# Fitting a nanobody to an acidic helical surface

This site on UPF0122 protein GYA09_06720, from Bacillota, mixes clustered carboxylates with exposed aliphatic side chains. A binder has to cover the greasy parts while compensating any charges it takes out of water. All structures and binding effects here are computed, not measured.

Target sequence: MTVRDQMKKICYSSPEYVHEIALLRDLYEDLLTPRQREVAELRFDEDLSLSEIAQRLGISRQGCDDAIKRCVKALFLYEQKLGMKQKIERFDQCLKEIKELCETMDSSNWQEHRERALMIIDQNDAWGEYDNGV

Starting nanobody: QVQLVESGGALVQPGGSLRLSCAASGFTDIFASYRWYRQAPGKEREWVAGIRLRVNRISYEDSVKGRFTISRDDARNTVYLQMNSLKPEDTAVYYCAKLDSGLFGRAGNYWGQGTQVTVSS

Backbone model:
Amino acid sequence: MTVRDQMKKICYSSPEYVHEIALLRDLYEDLLTPRQREVAELRFDEDLSLSEIAQRLGISRQGCDDAIKRCVKALFLYEQKLGMKQKIERFDQCLKEIKELCETMDSSNWQEHRERALMIIDQNDAWGEYDNGV
Amino acid sequence: QVQLVESGGALVQPGGSLRLSCAASGFTDIFASYRWYRQAPGKEREWVAGIRLRVNRISYEDSVKGRFTISRDDARNTVYLQMNSLKPEDTAVYYCAKLDSGLFGRAGNYWGQGTQVTVSS
Repeated sequence: MTVRDQMKKICYSSPEYVHEIALLRDLYEDLLTPRQREVAELRFDEDLSLSEIAQRLGISRQGCDDAIKRCVKALFLYEQKLGMKQKIERFDQCLKEIKELCETMDSSNWQEHRERALMIIDQNDAWGEYDNGV
Repeated sequence: QVQLVESGGALVQPGGSLRLSCAASGFTDIFASYRWYRQAPGKEREWVAGIRLRVNRISYEDSVKGRFTISRDDARNTVYLQMNSLKPEDTAVYYCAKLDSGLFGRAGNYWGQGTQVTVSS
């Protein structure tokens, strides 16, 4: 059985959620309870089945499934309330636009490109101050 | 497109050490995670260890704890698996997998070709 086939076996639903759950865990893990973190690690990092997790934690299979669902719901709720993913994506878009201005800059357009780059930075200054670590 | 290349697999005596490398090319995602899996002949693939890059969270399967160590070199876009005190039951093909976060419109599960580790006297 290939590793690719095993990943499909682990994900019973649409693959789009596997990436989003991983990202939301990286963003909001410290807001999860210790139990939620433990269940998420067993399910999403260690690739354990619900039965294996239930045996390891000494709980029912349905109890394990409920705990995972509550963990996933909490992660989406934190993004709904805090919007860190949305903010990171906005800054990445700004960085891409500035990178493109720099890559296409030449002796005939450098003043326009410089001013556009500064405008992108200024438009995001109030939103990005604490994200810059200042 | 991300490509993963494992290296470092070899034949080694029991008690020996090896370091596996998983070098990624292409886009670097600081929210990615890397996982090491292994598959012995006639057995199902099993998860061995993993690292989540953003939070620097490392986890190990029970049978390798204390013997295996994951490390990273962000400048080289590479993750390592240091394997010490090797045992015959560690004999397997070792695979590296990378899960991208889906940030910036990027989503992917990537797998290397595998590298053979053989522990025998």

Numbering runs sequentially along each chain, not by an antibody scheme. The nanobody's CDR2 faces target D26, E29 and E41, its CDR3 spans target H19, L23 and the helix around I88, and its framework meets target D45 to D47. Each design makes replacements in the baseline, the best binder so far.

## Design 1

We change L to K at position 99 and F to Y at position 104, both in CDR3. L99 rests on target V18 and H19, F104 on target I88, E89 and D92. Our model estimates that binding is essentially unchanged, so the baseline stays. K99 loses V18, while Y104 leaves I88 and hydrogen-bonds to target E89, D92 and Q93. Gains and losses may cancel.

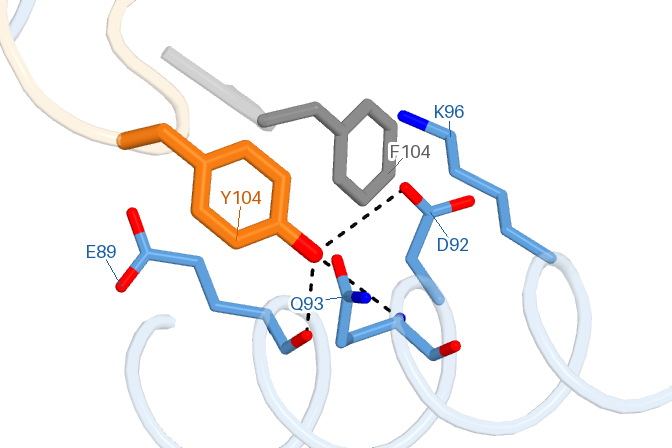
F to Y at position 104 (old side chain gray, new orange) near target E89, D92 and Q93 (blue), with the old binder overlaid on the new pose. Each close-up shows one of several predicted models, with close polar atoms joined by dashes; some don't hold up in repeat predictions, and the text doesn't count them.

## Design 2

Next come R to H at position 57 in CDR2 and G to L at position 108 in CDR3. R57 forms salt bridges with target E29 and E41; G108 makes a backbone hydrogen bond with target H19. The binder is predicted to hold the target less firmly, and we keep neither. H57 merely touches E41 and L108 grazes H19, so lost polar bonds probably explain it.

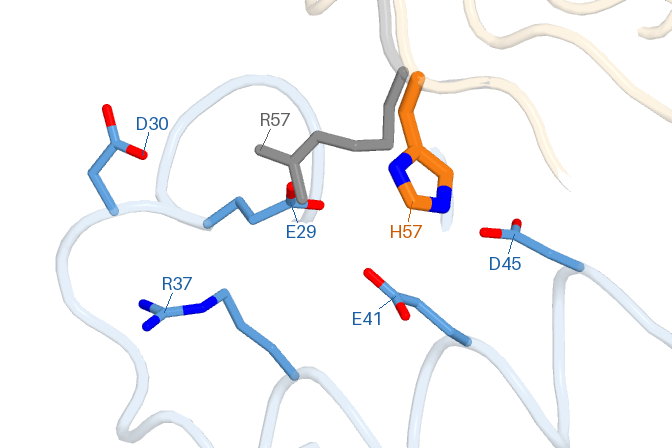
R to H at position 57, near target E29, R37 and E41.

## Design 3

This design has R to K at position 57 and L to M at position 103. R57 pairs with both target glutamates; L103, in CDR3, lies against target L23, I88 and E89. The model expects binding to rise, making this the baseline. K57 keeps only the E29 bridge, while M103 adds target K85. Methionine's reach may help, though its effect is not isolated.

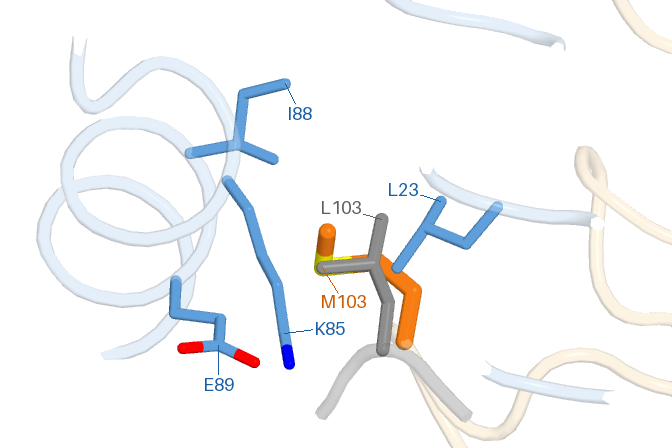
L to M at position 103, among target L23, K85, I88 and E89.

## Design 4

We try R to K at position 52 and M to H at position 103. R52, in CDR2, bridges target D26, E29 and D45; M103 covers the target's L23 and I88 patch. Predicted affinity stands far below that of the baseline, which we retain. No reliable pose emerges, so contacts cannot tell us why.

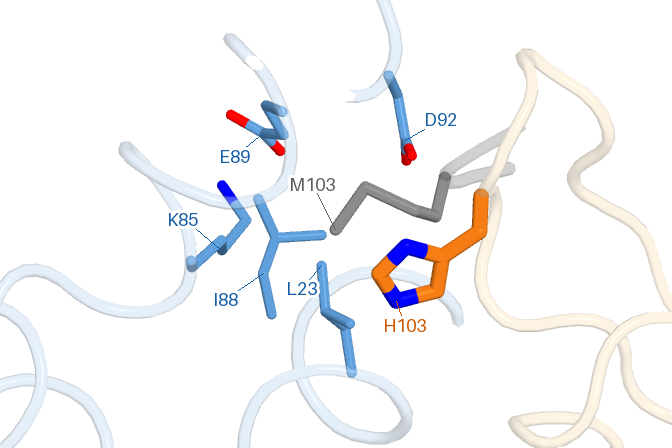
M to H at position 103, near target L23, I88 and E89.

## Design 5

In CDR3 we change A to T at position 107 and N to T at position 109. A107 rests on target H19, which N109 only brushes. Relative to the baseline, the pair is predicted to disfavor complex formation and is dropped. Both threonines hydrogen-bond to H19, but binder F31 and S101 lose target L23, and M103 loses target K85. The new bonds apparently cost packing elsewhere.

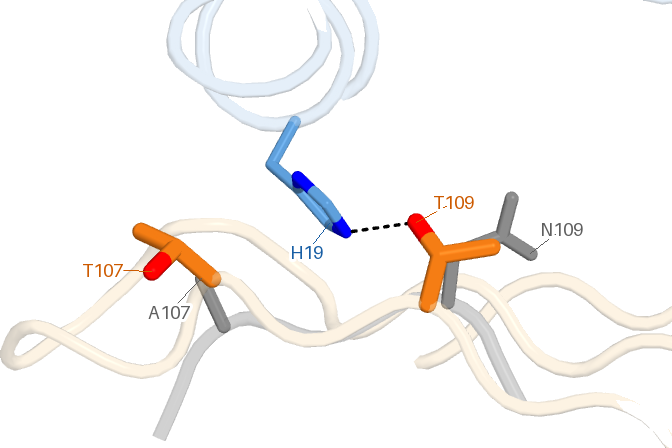
A to T at position 107 and N to T at position 109, beside target H19.

## Design 6

Here we have D to E at position 100 and M to L at position 103. D100, in CDR3, makes a backbone hydrogen bond with target H19; M103 touches target L23, K85, I88 and E89. The variant shows about the same computed binding, so the baseline stands. E100 keeps the backbone bond. L103 loses K85, perhaps offset by binder F104 gaining E89.

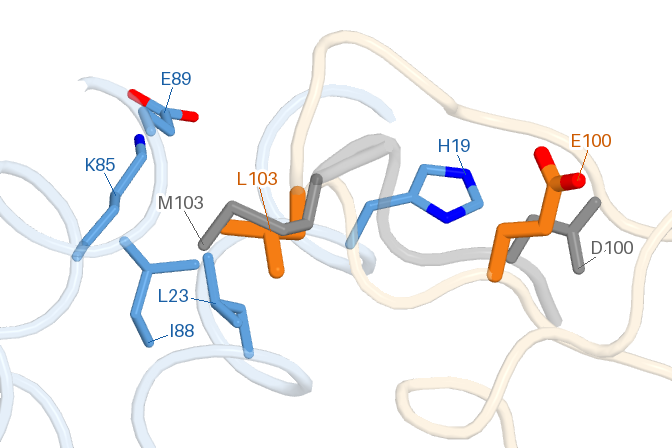
D to E at position 100 and M to L at position 103, near target H19, L23 and K85.

## Design 7

In CDR2 we make R to M at position 54 and K to R at position 57. R54 leans on target D26 without a salt bridge; K57 pairs with target E29. Our model estimates that this boosts binding, and both carry forward. M54 still touches D26, and R57 regains target E41. That bridge may contribute, and position 54 seems not to need a charge.

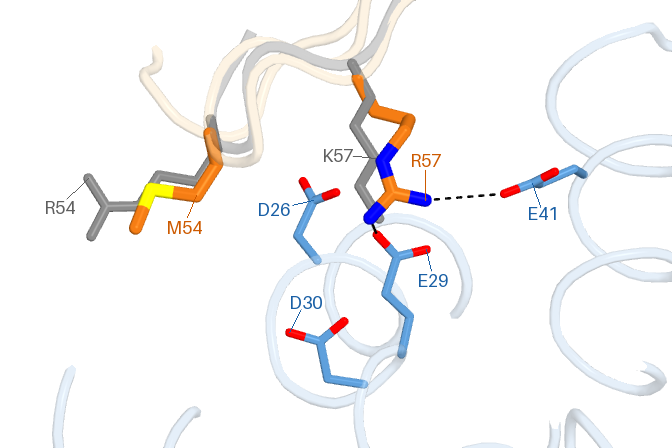
R to M at position 54 and K to R at position 57, near target D26, E29 and E41.

## Design 8

We change F to M at position 31 in CDR1 and S to H at position 101 in CDR3. F31 covers target L23, D26 and L27; S101 touches L23. The modelled binder holds the target about as firmly, leaving the baseline in place. H101 adds target A22 and a hydrogen bond to D26, possibly balancing M31's scant contact and binder R57's loss of target E41.

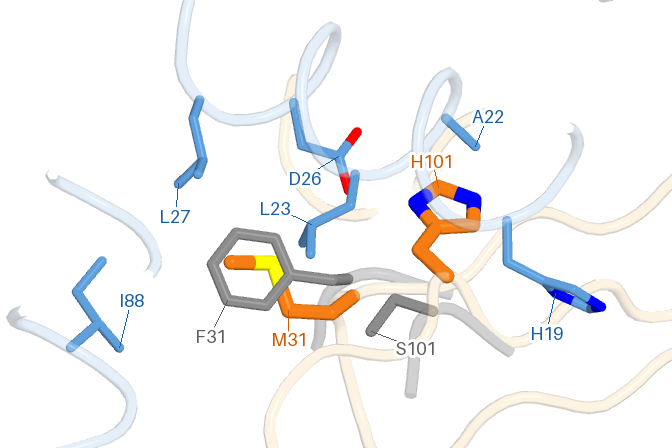
F to M at position 31 and S to H at position 101, near target A22, L23, D26 and L27.

## Design 9

Now come R to T at position 52 and F to R at position 104. R52 pairs with target D26, E29 and D45; F104 contacts target I88, D92 and K96. The model expects binding to fall steeply, and neither is kept. The pose is uncertain, but threonine cannot supply those salt bridges, which is one plausible cause.

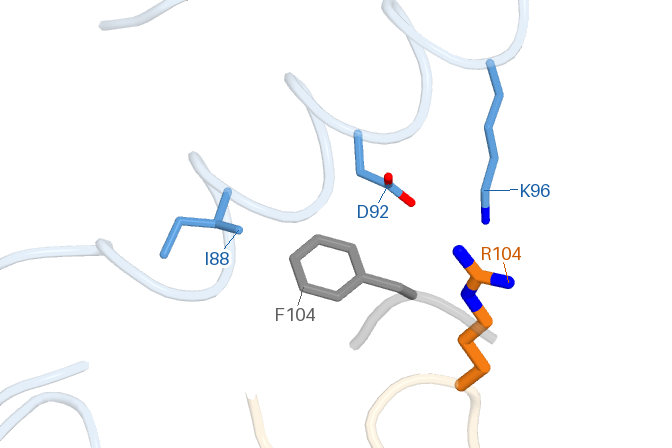
F to R at position 104, overlaid on the earlier pose, near target I88, D92 and K96.

## Design 10

We try S to L at position 101 and A to G at position 107, which touch target L23 and H19 respectively. Computed affinity stands far below that of the baseline, so both are dropped. L101 keeps L23, but G107 hardly reaches H19. Binder F31 loses target D26 and L27, and M103 loses L23, suggesting a wider disturbance of packing.

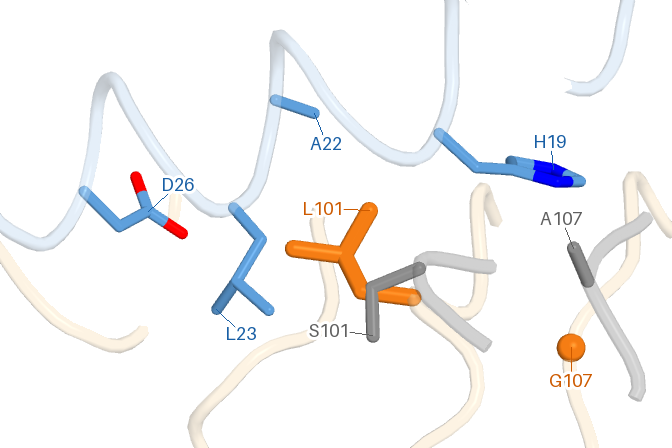
S to L at position 101 and A to G at position 107, near target H19 and L23.

## Design 11

The replacements are M to S at position 103 and N to T at position 109. M103 spans target L23, K85, I88 and E89; N109 skims target H19. The pair is predicted to strongly disfavor complex formation, and the baseline stays. T109 hydrogen-bonds to H19, but S103 makes little contact and binder F104 loses I88. Serine is probably too small and polar for this patch.

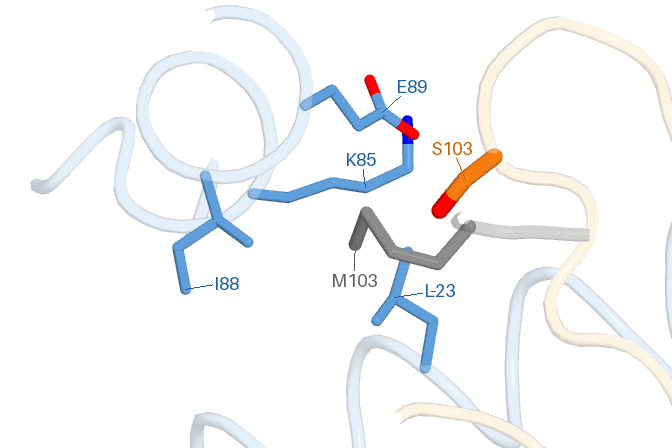
M to S at position 103, among target L23, K85, I88 and E89.

## Design 12

We make R to Y at position 52 and M to L at position 54. R52 sits among the target's carboxylates, and M54 against target D26. The variant shows much poorer predicted binding and is set aside. Without a trustworthy pose, blaming the lost charge remains an inference.

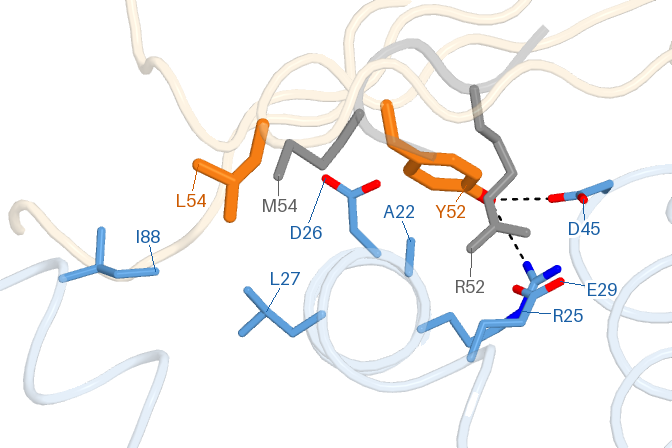
R to Y at position 52 and M to L at position 54, near target D26, E29 and D45.

## Design 13

Next are M to F at position 54 and S to Y at position 101, which touch target D26 and L23 respectively. Our model estimates that they boost binding, and this becomes the baseline. F54 stays on D26, while Y101 spreads across target A22, L23 and D26. Broad rings likely cover this helix better, though either could be responsible.

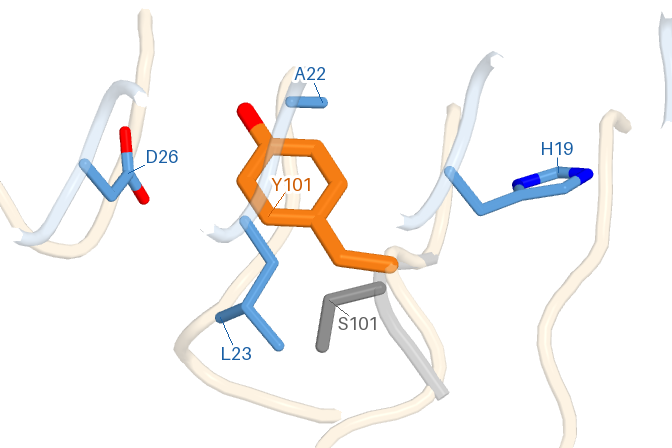
S to Y at position 101, near target A22, L23 and D26.

## Design 14

We change R to D at position 52 and R to L at position 57. Both arginines pair with target E29, and R52 also with target D26 and D45. The binder is expected to hold the target far less firmly, so the arginines stay. No dependable pose results; presumably D52 is repelled by acids now left without partners.

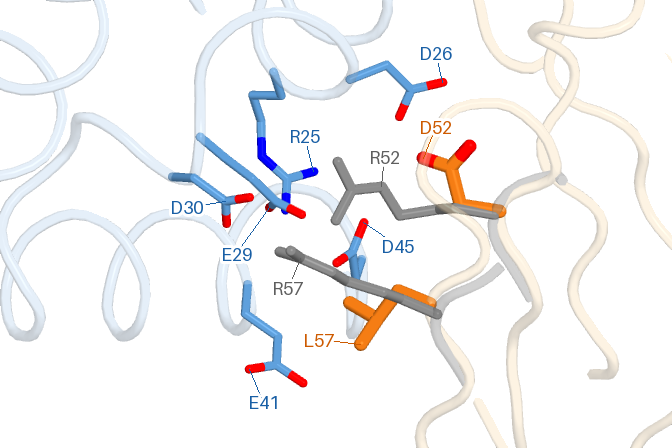
R to D at position 52 and R to L at position 57, overlaid on the earlier pose, near target D26, E29 and D45.

## Design 15

This design has V to K at position 55, in CDR2, and Y to N at position 101. Both old residues touch target D26, and Y101 also covers target A22 and L23. The model expects binding to fall, and we keep neither. K55 gains a salt bridge to target D30; N101 retains A22 and L23 and hydrogen-bonds to D26. These polar bonds may not repay the lost packing.

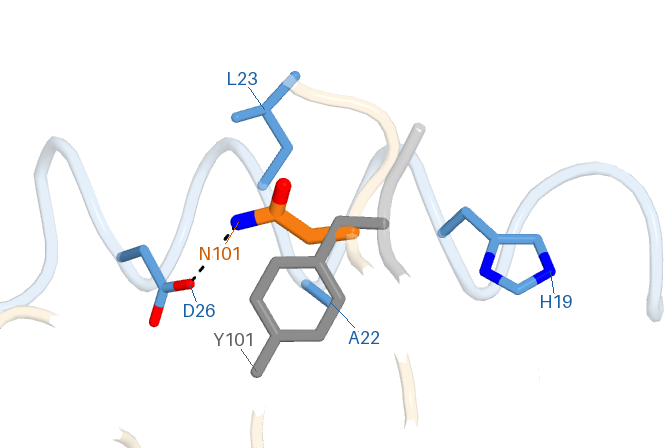
Y to N at position 101, near target A22, L23 and D26.

## Design 16

We try Y to P at position 101 and M to L at position 103. Y101 covers target A22, L23 and D26; M103 reaches from L23 to target K85, I88 and E89. Predicted affinity stands far below that of the baseline, which is retained. P101 touches only L23, and L103 loses K85. Since leucine is tolerated in design 6, proline is the likelier cause, perhaps by also constraining the loop.

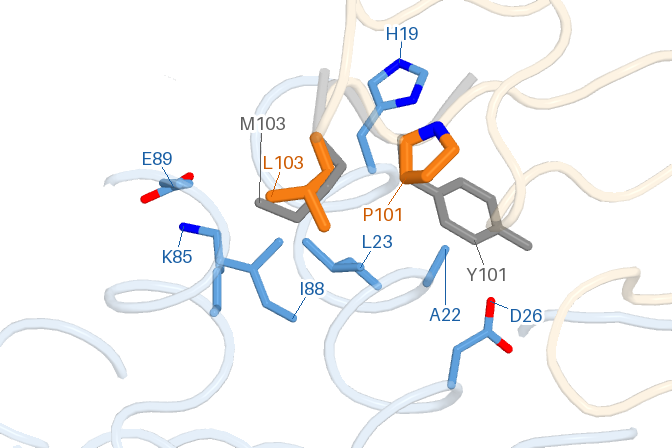
Y to P at position 101 and M to L at position 103, near target L23, D26, K85 and I88.

## What this target wants

Design 13 is the best overall, with a confidently modelled interface and far better predicted binding than the start. It carries R to F at position 54, S to Y at position 101 and L to M at position 103.

Final nanobody: QVQLVESGGALVQPGGSLRLSCAASGFTDIFASYRWYRQAPGKEREWVAGIRLFVNRISYEDSVKGRFTISRDDARNTVYLQMNSLKPEDTAVYYCAKLDYGMFGRAGNYWGQGTQVTVSS

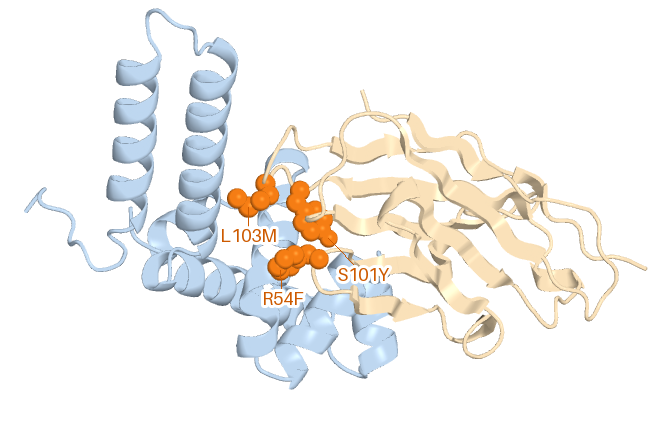
The final complex, target pale blue and binder pale orange, with side chains that differ from the start as orange spheres.

The predictions favor arginines at binder positions 52 and 57, facing the acids around target E29. Every design lacking R52 fares far worse, even with lysine, although replacements always come in pairs and no single effect is isolated.

They also favor broad packing: aromatic rings at binder positions 31, 54 and 101 over the target helix bearing L23 and D26, and methionine or leucine at 103, beside F104, against target I88. Binder L99, D100 and a small A107 hold target H19. Binder R35, Y37 and W47 hydrogen-bond along target F44 to D47, but are never varied.

The predictions argue against removing positive charge opposite E29, putting polar residues at 103 or proline at 101, and trading established packing for extra hydrogen bonds or salt bridges.